The starting design is a small binder of three helices, modelled against an IclR family transcriptional regulator from Paraburkholderia.

Target sequence: MDLSRPTLYRLLNTLEQNGFLASSGEPQRFRLGSSVAQLAHAWMANNTIAQLAQPMLRELWEATSETVALFVPEGTYRICVAELESPQPLSFRRGVGSREKLVLGASGRTILSQMPLSEDDLRRYLTDPDQDVAALAADLDAVRARGFGTSHHELIAGAVTVVAPFFNGANQVAGSVCIFGPKRARNR

Starting binder: MPDFSRLKRLVRRYGGGRQAYSLVKVYYAYSYLRDNPDDEDDEEEVTREFRKKWRKLKRELKRERRRR

A model of the two together, with the target as the first chain:
Amino acid sequence: MDLSRPTLYRLLNTLEQNGFLASSGEPQRFRLGSSVAQLAHAWMANNTIAQLAQPMLRELWEATSETVALFVPEGTYRICVAELESPQPLSFRRGVGSREKLVLGASGRTILSQMPLSEDDLRRYLTDPDQDVAALAADLDAVRARGFGTSHHELIAGAVTVVAPFFNGANQVAGSVCIFGPKRARNR
Amino acid sequence: MPDFSRLKRLVRRYGGGRQAYSLVKVYYAYSYLRDNPDDEDDEEEVTREFRKKWRKLKRELKRERRRR
Repeated sequence: MDLSRPTLYRLLNTLEQNGFLASSGEPQRFRLGSSVAQLAHAWMANNTIAQLAQPMLRELWEATSETVALFVPEGTYRICVAELESPQPLSFRRGVGSREKLVLGASGRTILSQMPLSEDDLRRYLTDPDQDVAALAADLDAVRARGFGTSHHELIAGAVTVVAPFFNGANQVAGSVCIFGPKRARNR
Repeated sequence: MPDFSRLKRLVRRYGGGRQAYSLVKVYYAYSYLRDNPDDEDDEEEVTREFRKKWRKLKRELKRERRRR
């Protein structure tokens, strides 16, 4: 961004006057203002996929007592649009609004597995230009065949993450649903 | 092992289609892998066992519908 200093400060002041930024201290430091929370609430309230999924997420959450989350694709990212946090003392969460490249986690790769993507199409999703596209394609084929993805060690050692595709009313992939929590010890 | 009866409500509400199948599968796979950490690389076995239990669940819900 190539703006003059006076223009930049006018923009910052306007954002602050409308509650999108708050500032304090000397030197002046900016943080997000309360209008951001109002926009986030409206965004969540108007999210059609999250609204469709809410009763289903609750059923899974009640059945498992684990954290359940819904992710949707946006460009090359997946966005968490709903999350029911585990009521248990040890709980896991991703955070509503959080973003991650689709290729980096089971949540995004499960979505990709349901999309008709060639190896050339997959290149736009890569985070590393030297990444093995053929290996990614094979992984996605395996996820599509199983109908779920897993991530035993991508987040926290000793955690289980399982992800399945979520479909819209036209039976097209619209996102993924994730359940994650701690592994149990396998002793008698 | 997972108790599919807890998800019968989900299937009654949304049918036995692709969406319900996916949601019940994620529940089953999570419960299995949580309880069987030494089997974490046996995802094909999880899928096979799930298909058997899914057919059983659908039959049971069909019988319940006929009784009502």

The binder's second helix lies across the target's strands, with Val26 and Tyr30 on a largely hydrophobic surface. Its first helix runs beside the target's Met56 and Glu59, and its third reaches the target's Arg146 and Phe148. Every structure and binding effect here is a computer prediction, not a measurement.

## Positions 19, 26, 43 and 51

What happens when p.Gln19Phe, p.Val26Trp, p.Glu43Trp and p.Arg51Trp come together? Gln19 hydrogen-bonds to the target's Phe167 backbone, Val26 nestles among its Leu60, Val162 and Ile179, Glu43 pairs with its Arg146, and Arg51 grazes its Ala145.

The mutant is far less likely to bind, by the model, and is dropped. No reliable pose emerges. So much aromatic bulk may not fit, though no single mutation can be blamed.

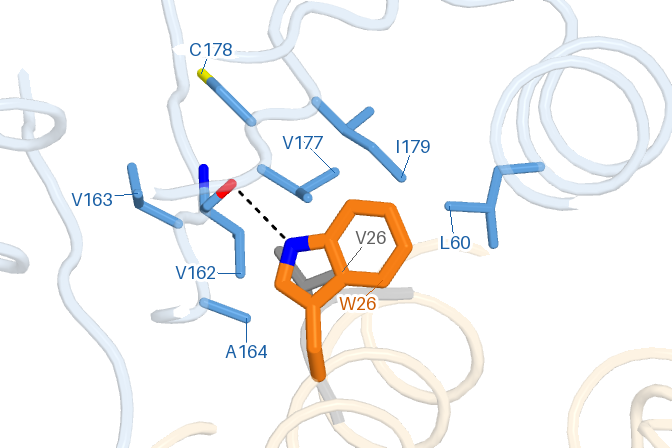
The site of p.Val26Trp with target Leu60, Val162, Ala164 and Ile179, showing the old side chain in gray, the new in orange and the target in blue. Throughout, dashed lines are the polar contacts of just the one model drawn; a bond that most other predictions lack is treated as absent in the text.

## Positions 6, 7, 40 and 43

How about p.Arg6Gln, p.Leu7Lys, p.Glu40Val and p.Glu43Gln? Arg6 rests on the target's Ala63, Leu7 skims its Leu60 and Ala63, and Glu40 and Glu43 form salt bridges with its Lys183 and Arg146, respectively.

This set is predicted to weaken binding and is discarded. Gln43 still makes hydrogen bonds, but both salt bridges disappear, Gln6 and Val40 only brush the target, and Lys7 has no lasting contact. The cost may be shared.

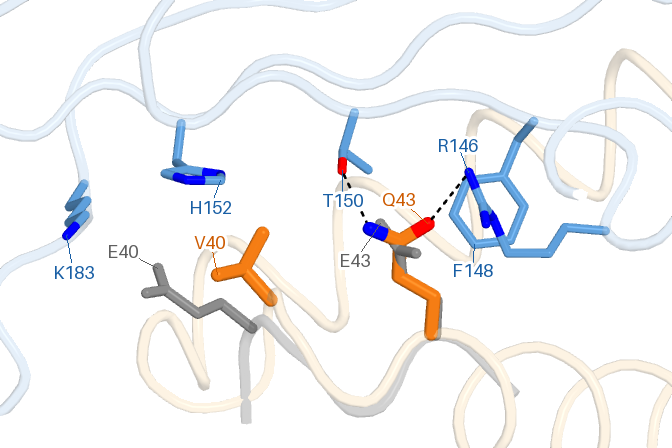
p.Glu43Gln and p.Glu40Val with target Arg146, Phe148, Thr150, His152 and Lys183.

## Position 25

Lys25 hydrogen-bonds to the target's Arg146 backbone and leans on its Phe148. What does p.Lys25Leu do?

It is predicted to strengthen binding, and the mutant becomes the current lead. Leu25 lies against the target's Gly147 and Phe148, while binder Glu43 and Thr47 gain hydrogen bonds to its His152 and Arg146 backbone, respectively. Leucine probably suits the aromatic neighbor and removes a positive charge near Arg146.

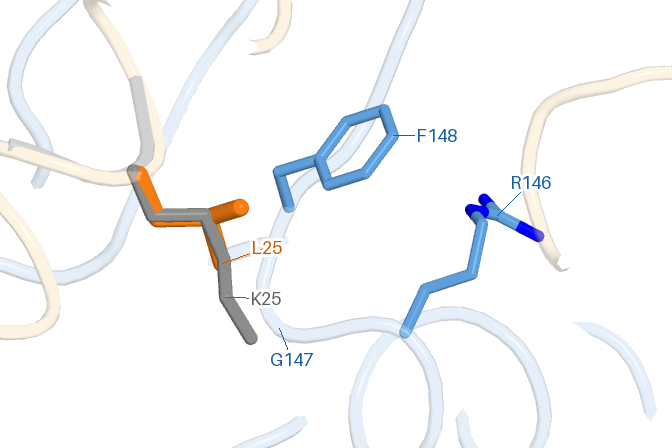
p.Lys25Leu with target Arg146, Gly147 and Phe148.

## Position 26

Val26 sits among the target's Leu60, Val162, Val163, Ala164 and Ile179. How does p.Val26Phe fare there?

The model makes binding much less likely, so valine stays. Phe26 reaches further, to the target's Val177 and Cys178, but binder Gln19, Thr47 and Arg51 lose contacts. The ring probably overfills the site and shifts the binder: touching more residues need not mean fitting better.

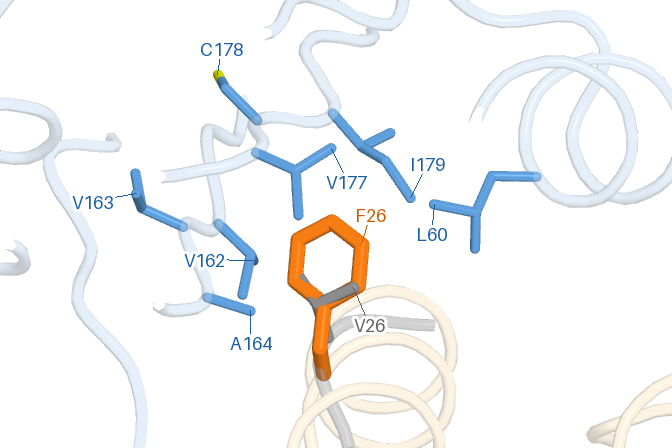
p.Val26Phe with target Leu60, Val162, Ala164, Val177, Cys178 and Ile179.

## Position 30

Tyr30 covers the target's Val160, Val162, Ile179 and Phe180 and hydrogen-bonds to its Glu66. Does removing the hydroxyl with p.Tyr30Phe matter?

Predicted binding is about the same, and tyrosine stays. Phe30 loses the hydrogen bond, keeps the hydrophobic contacts and adds the target's Thr64, suggesting that the ring does most of the work.

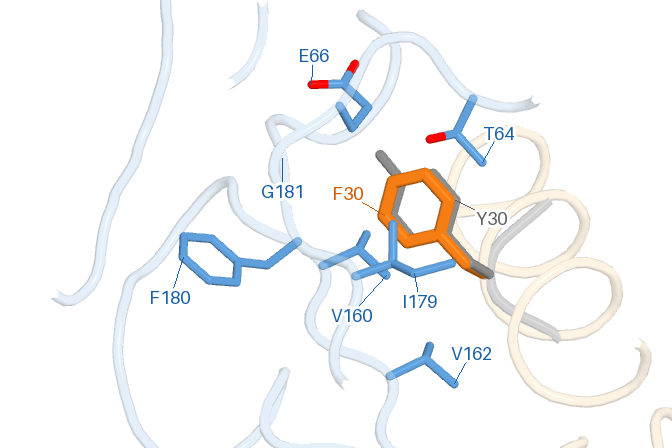
p.Tyr30Phe with target Thr64, Glu66, Val160, Val162, Ile179 and Phe180.

## Position 10

Leu10 lies against the target's acidic Glu59. What would you expect of p.Leu10Arg?

The mutant is less likely to bind, by the model, and is set aside. Arg10 forms a salt bridge with Glu59, but binder Arg9 loses its own. Another positive charge may crowd a helix already carrying Arg6, Arg9 and Arg13.

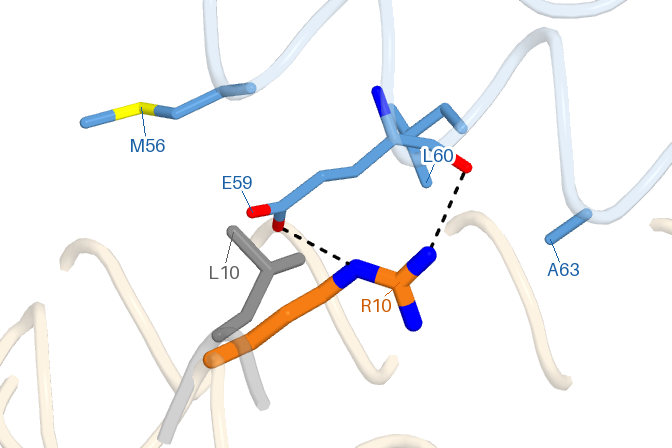
p.Leu10Arg with target Met56, Glu59, Leu60 and Ala63.

## Position 38

Asp38, in a binder loop, just grazes the target's Arg186. Does the longer side chain of p.Asp38Glu make a difference?

Predicted binding hardly moves, and the current lead stands. Glu38 also only grazes Arg186, so the extra reach seems to buy nothing.

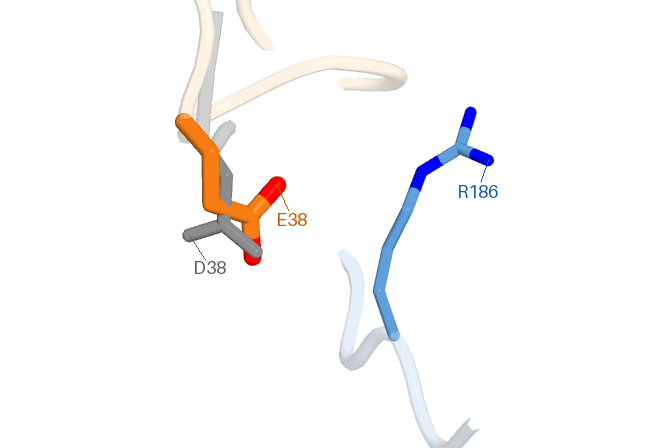
p.Asp38Glu with target Arg186.

## Position 10 again

What if Leu10, against the target's Glu59, undergoes p.Leu10Met?

The model sees little change in binding, so leucine remains. Met10 keeps the contact, and binder Arg6 replaces Arg9 in pairing with Glu59. Since Arg9's bridge is lost here too, that loss alone probably does not explain the arginine result.

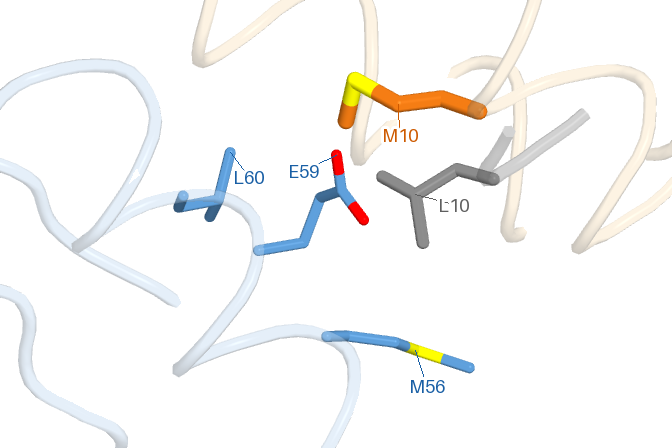
p.Leu10Met with target Met56, Glu59 and Leu60.

## Positions 14, 38, 47 and 57

What comes of combining p.Tyr14Phe, p.Asp38Glu, p.Thr47Ala and p.Leu57Val? Tyr14 touches the target's Met56, Asp38 skims its Arg186, Thr47 hydrogen-bonds to its Arg146 backbone, and Leu57 has no regular partner.

Together they are predicted to strengthen binding, and all enter the current lead. Phe14 spreads over the target's Met56, Glu59 and Leu60. Ala47 touches Arg146 without the hydrogen bond, while Glu38 and Val57 make no lasting contact. Better hydrophobic packing at position 14 is plausible, but no mutant isolates it.

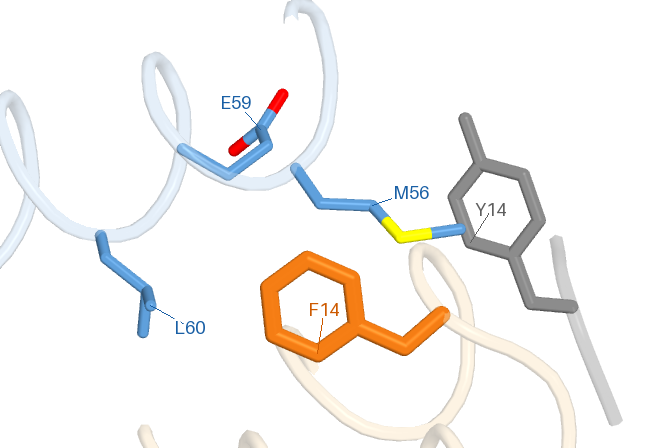
p.Tyr14Phe with target Met56, Glu59 and Leu60, the old binder laid onto the new pose.

## Position 43

Glu43 forms a salt bridge with the target's Arg146 and a hydrogen bond with its Thr150. What follows from p.Glu43Pro?

Binding is about as likely as before, by the model, and glutamate stays. Pro43 loses both bonds yet still touches the target's Arg146 and Phe148. Proline is often tolerated near the start of a helix, and these polar bonds appear dispensable.

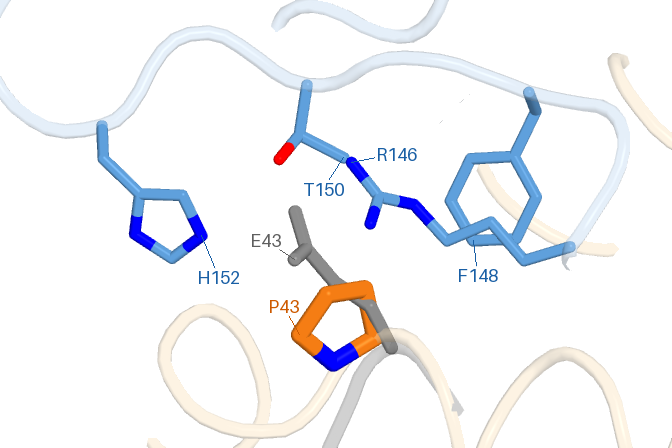
p.Glu43Pro with target Arg146, Phe148, Thr150 and His152.

## Position 42

Asp42 sits in a loop with no regular target contact. Does neutralizing it with p.Asp42Asn register?

Predicted binding is essentially unchanged, and the mutation is not kept. Asn42 finds no partner either, so this charge seems unimportant.

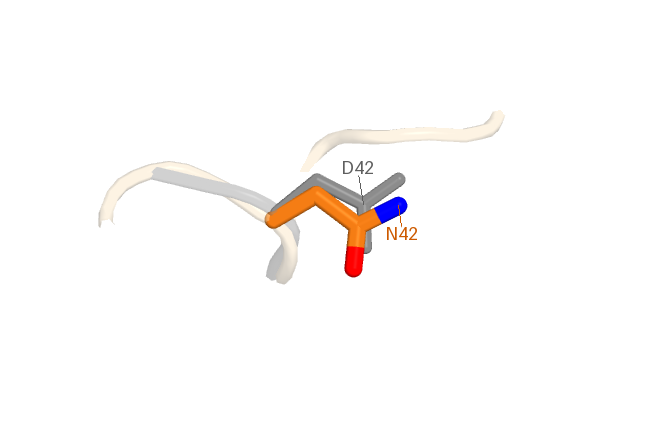
p.Asp42Asn, with no target residue close enough to draw.

## Position 30 again

Tyr30 still hydrogen-bonds to the target's Glu66. How does p.Tyr30Phe behave in the current lead?

Again predicted binding holds level, and tyrosine is retained. Phe30 keeps the hydrophobic contacts and adds the target's Thr64, supporting the idea that the hydroxyl is optional.

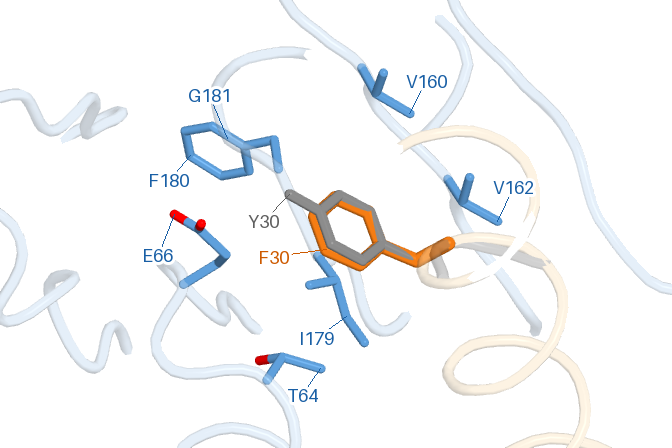
p.Tyr30Phe with target Thr64, Glu66, Val160, Val162, Ile179 and Phe180.

## Position 31

Ser31 adjoins Tyr30 but has no stable hold on the target. What does p.Ser31Val change?

Little, in predicted binding, so serine stays. Val31 makes no lasting contact either, and its hydrophobic surface presumably goes unused.

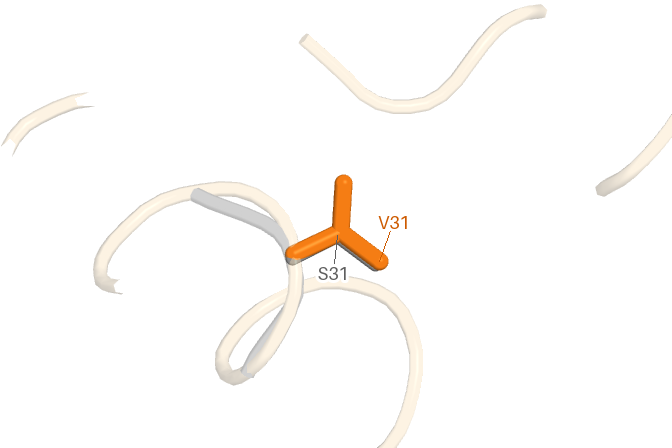
p.Ser31Val, with no target residue close enough to draw.

## Position 7

Leu7 makes no consistent target contact in the current lead. What is the effect of p.Leu7Met?

The mutant is more likely to bind, by the model, and becomes the current lead. Met7 also stays off the target, but binder Arg6, Leu10 and Phe14 gain contacts with its Ala63, Glu59 and Pro55, respectively, while Phe14 leaves its Leu60 and Leu23 its Val177. The first helix may settle differently, though the contacts offer no direct explanation.

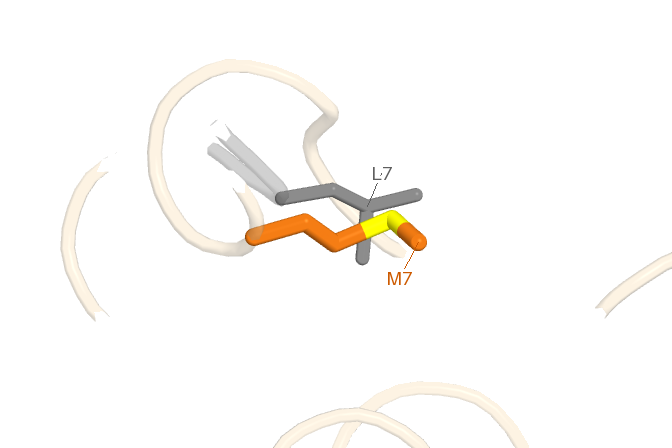
p.Leu7Met, with no target residue close enough to draw.

## Position 9

Arg9 forms a salt bridge with the target's Glu59. What does reversing its charge with p.Arg9Asp do?

The model finds binding about equally likely, and arginine is kept. Asp9 no longer holds the target, but binder Arg13 still pairs with Glu59, which may make Arg9 redundant.

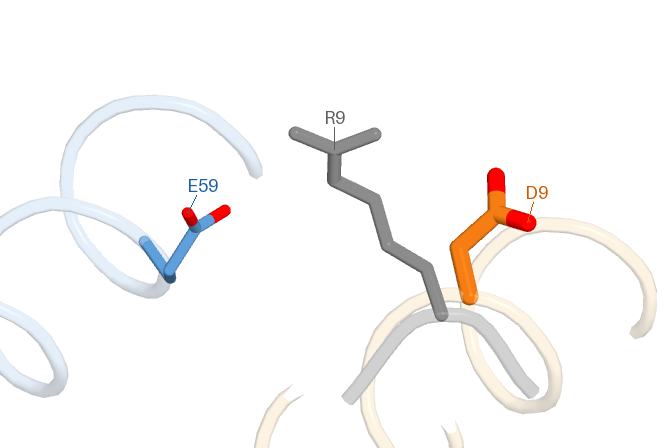
p.Arg9Asp with target Glu59.

## Position 29

Ala29 rests against the target's Phe148. How does trimming it with p.Ala29Gly turn out?

Predicted binding stays much the same, and alanine remains. Gly29 leaves Phe148 and only brushes the target's Val162, so the methyl group appears to contribute little.

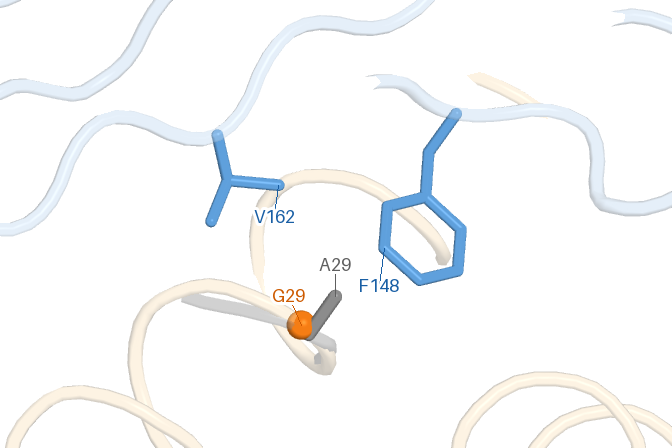
p.Ala29Gly with target Phe148 and Val162.

## What the predictions favor

The best design carries p.Leu7Met, p.Tyr14Phe, p.Lys25Leu, p.Asp38Glu, p.Thr47Ala and p.Leu57Val. It has a confidently modelled interface and is predicted to be far more likely to bind than the start.

Final binder: MPDFSRMKRLVRRFGGGRQAYSLVLVYYAYSYLRDNPEDEDDEEEVAREFRKKWRKVKRELKRERRRR

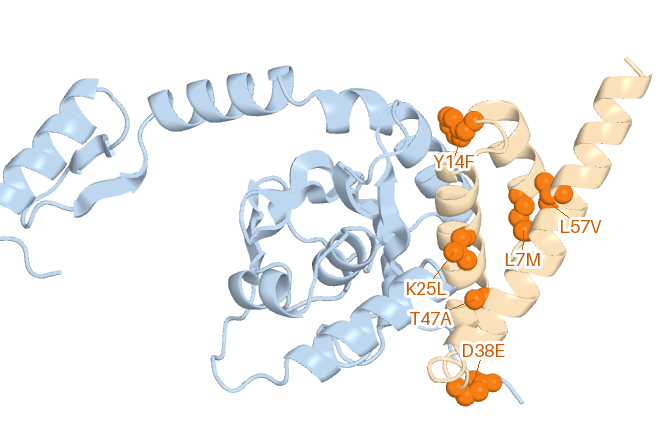
The final complex, with the target pale blue, the binder pale orange and side chains that differ from the start as orange spheres.

The binder's second helix carries the interface. The predictions favor compact valine at 26, leucine at 25 beside the target's Phe148, and either tyrosine or phenylalanine at 30. Binder Arg18, Gln19 and Ser22 supply hydrogen bonds to the target's backbone, though none is tested alone.

On the first helix, the model favors methionine at 7, an uncharged hydrophobic residue at 10 and, less certainly, phenylalanine at 14. The salt bridges from binder positions 9 and 43 each appear expendable. What to avoid, by these predictions, is a large aromatic at 26, arginine at 10, and several bulky substitutions across the interface at once.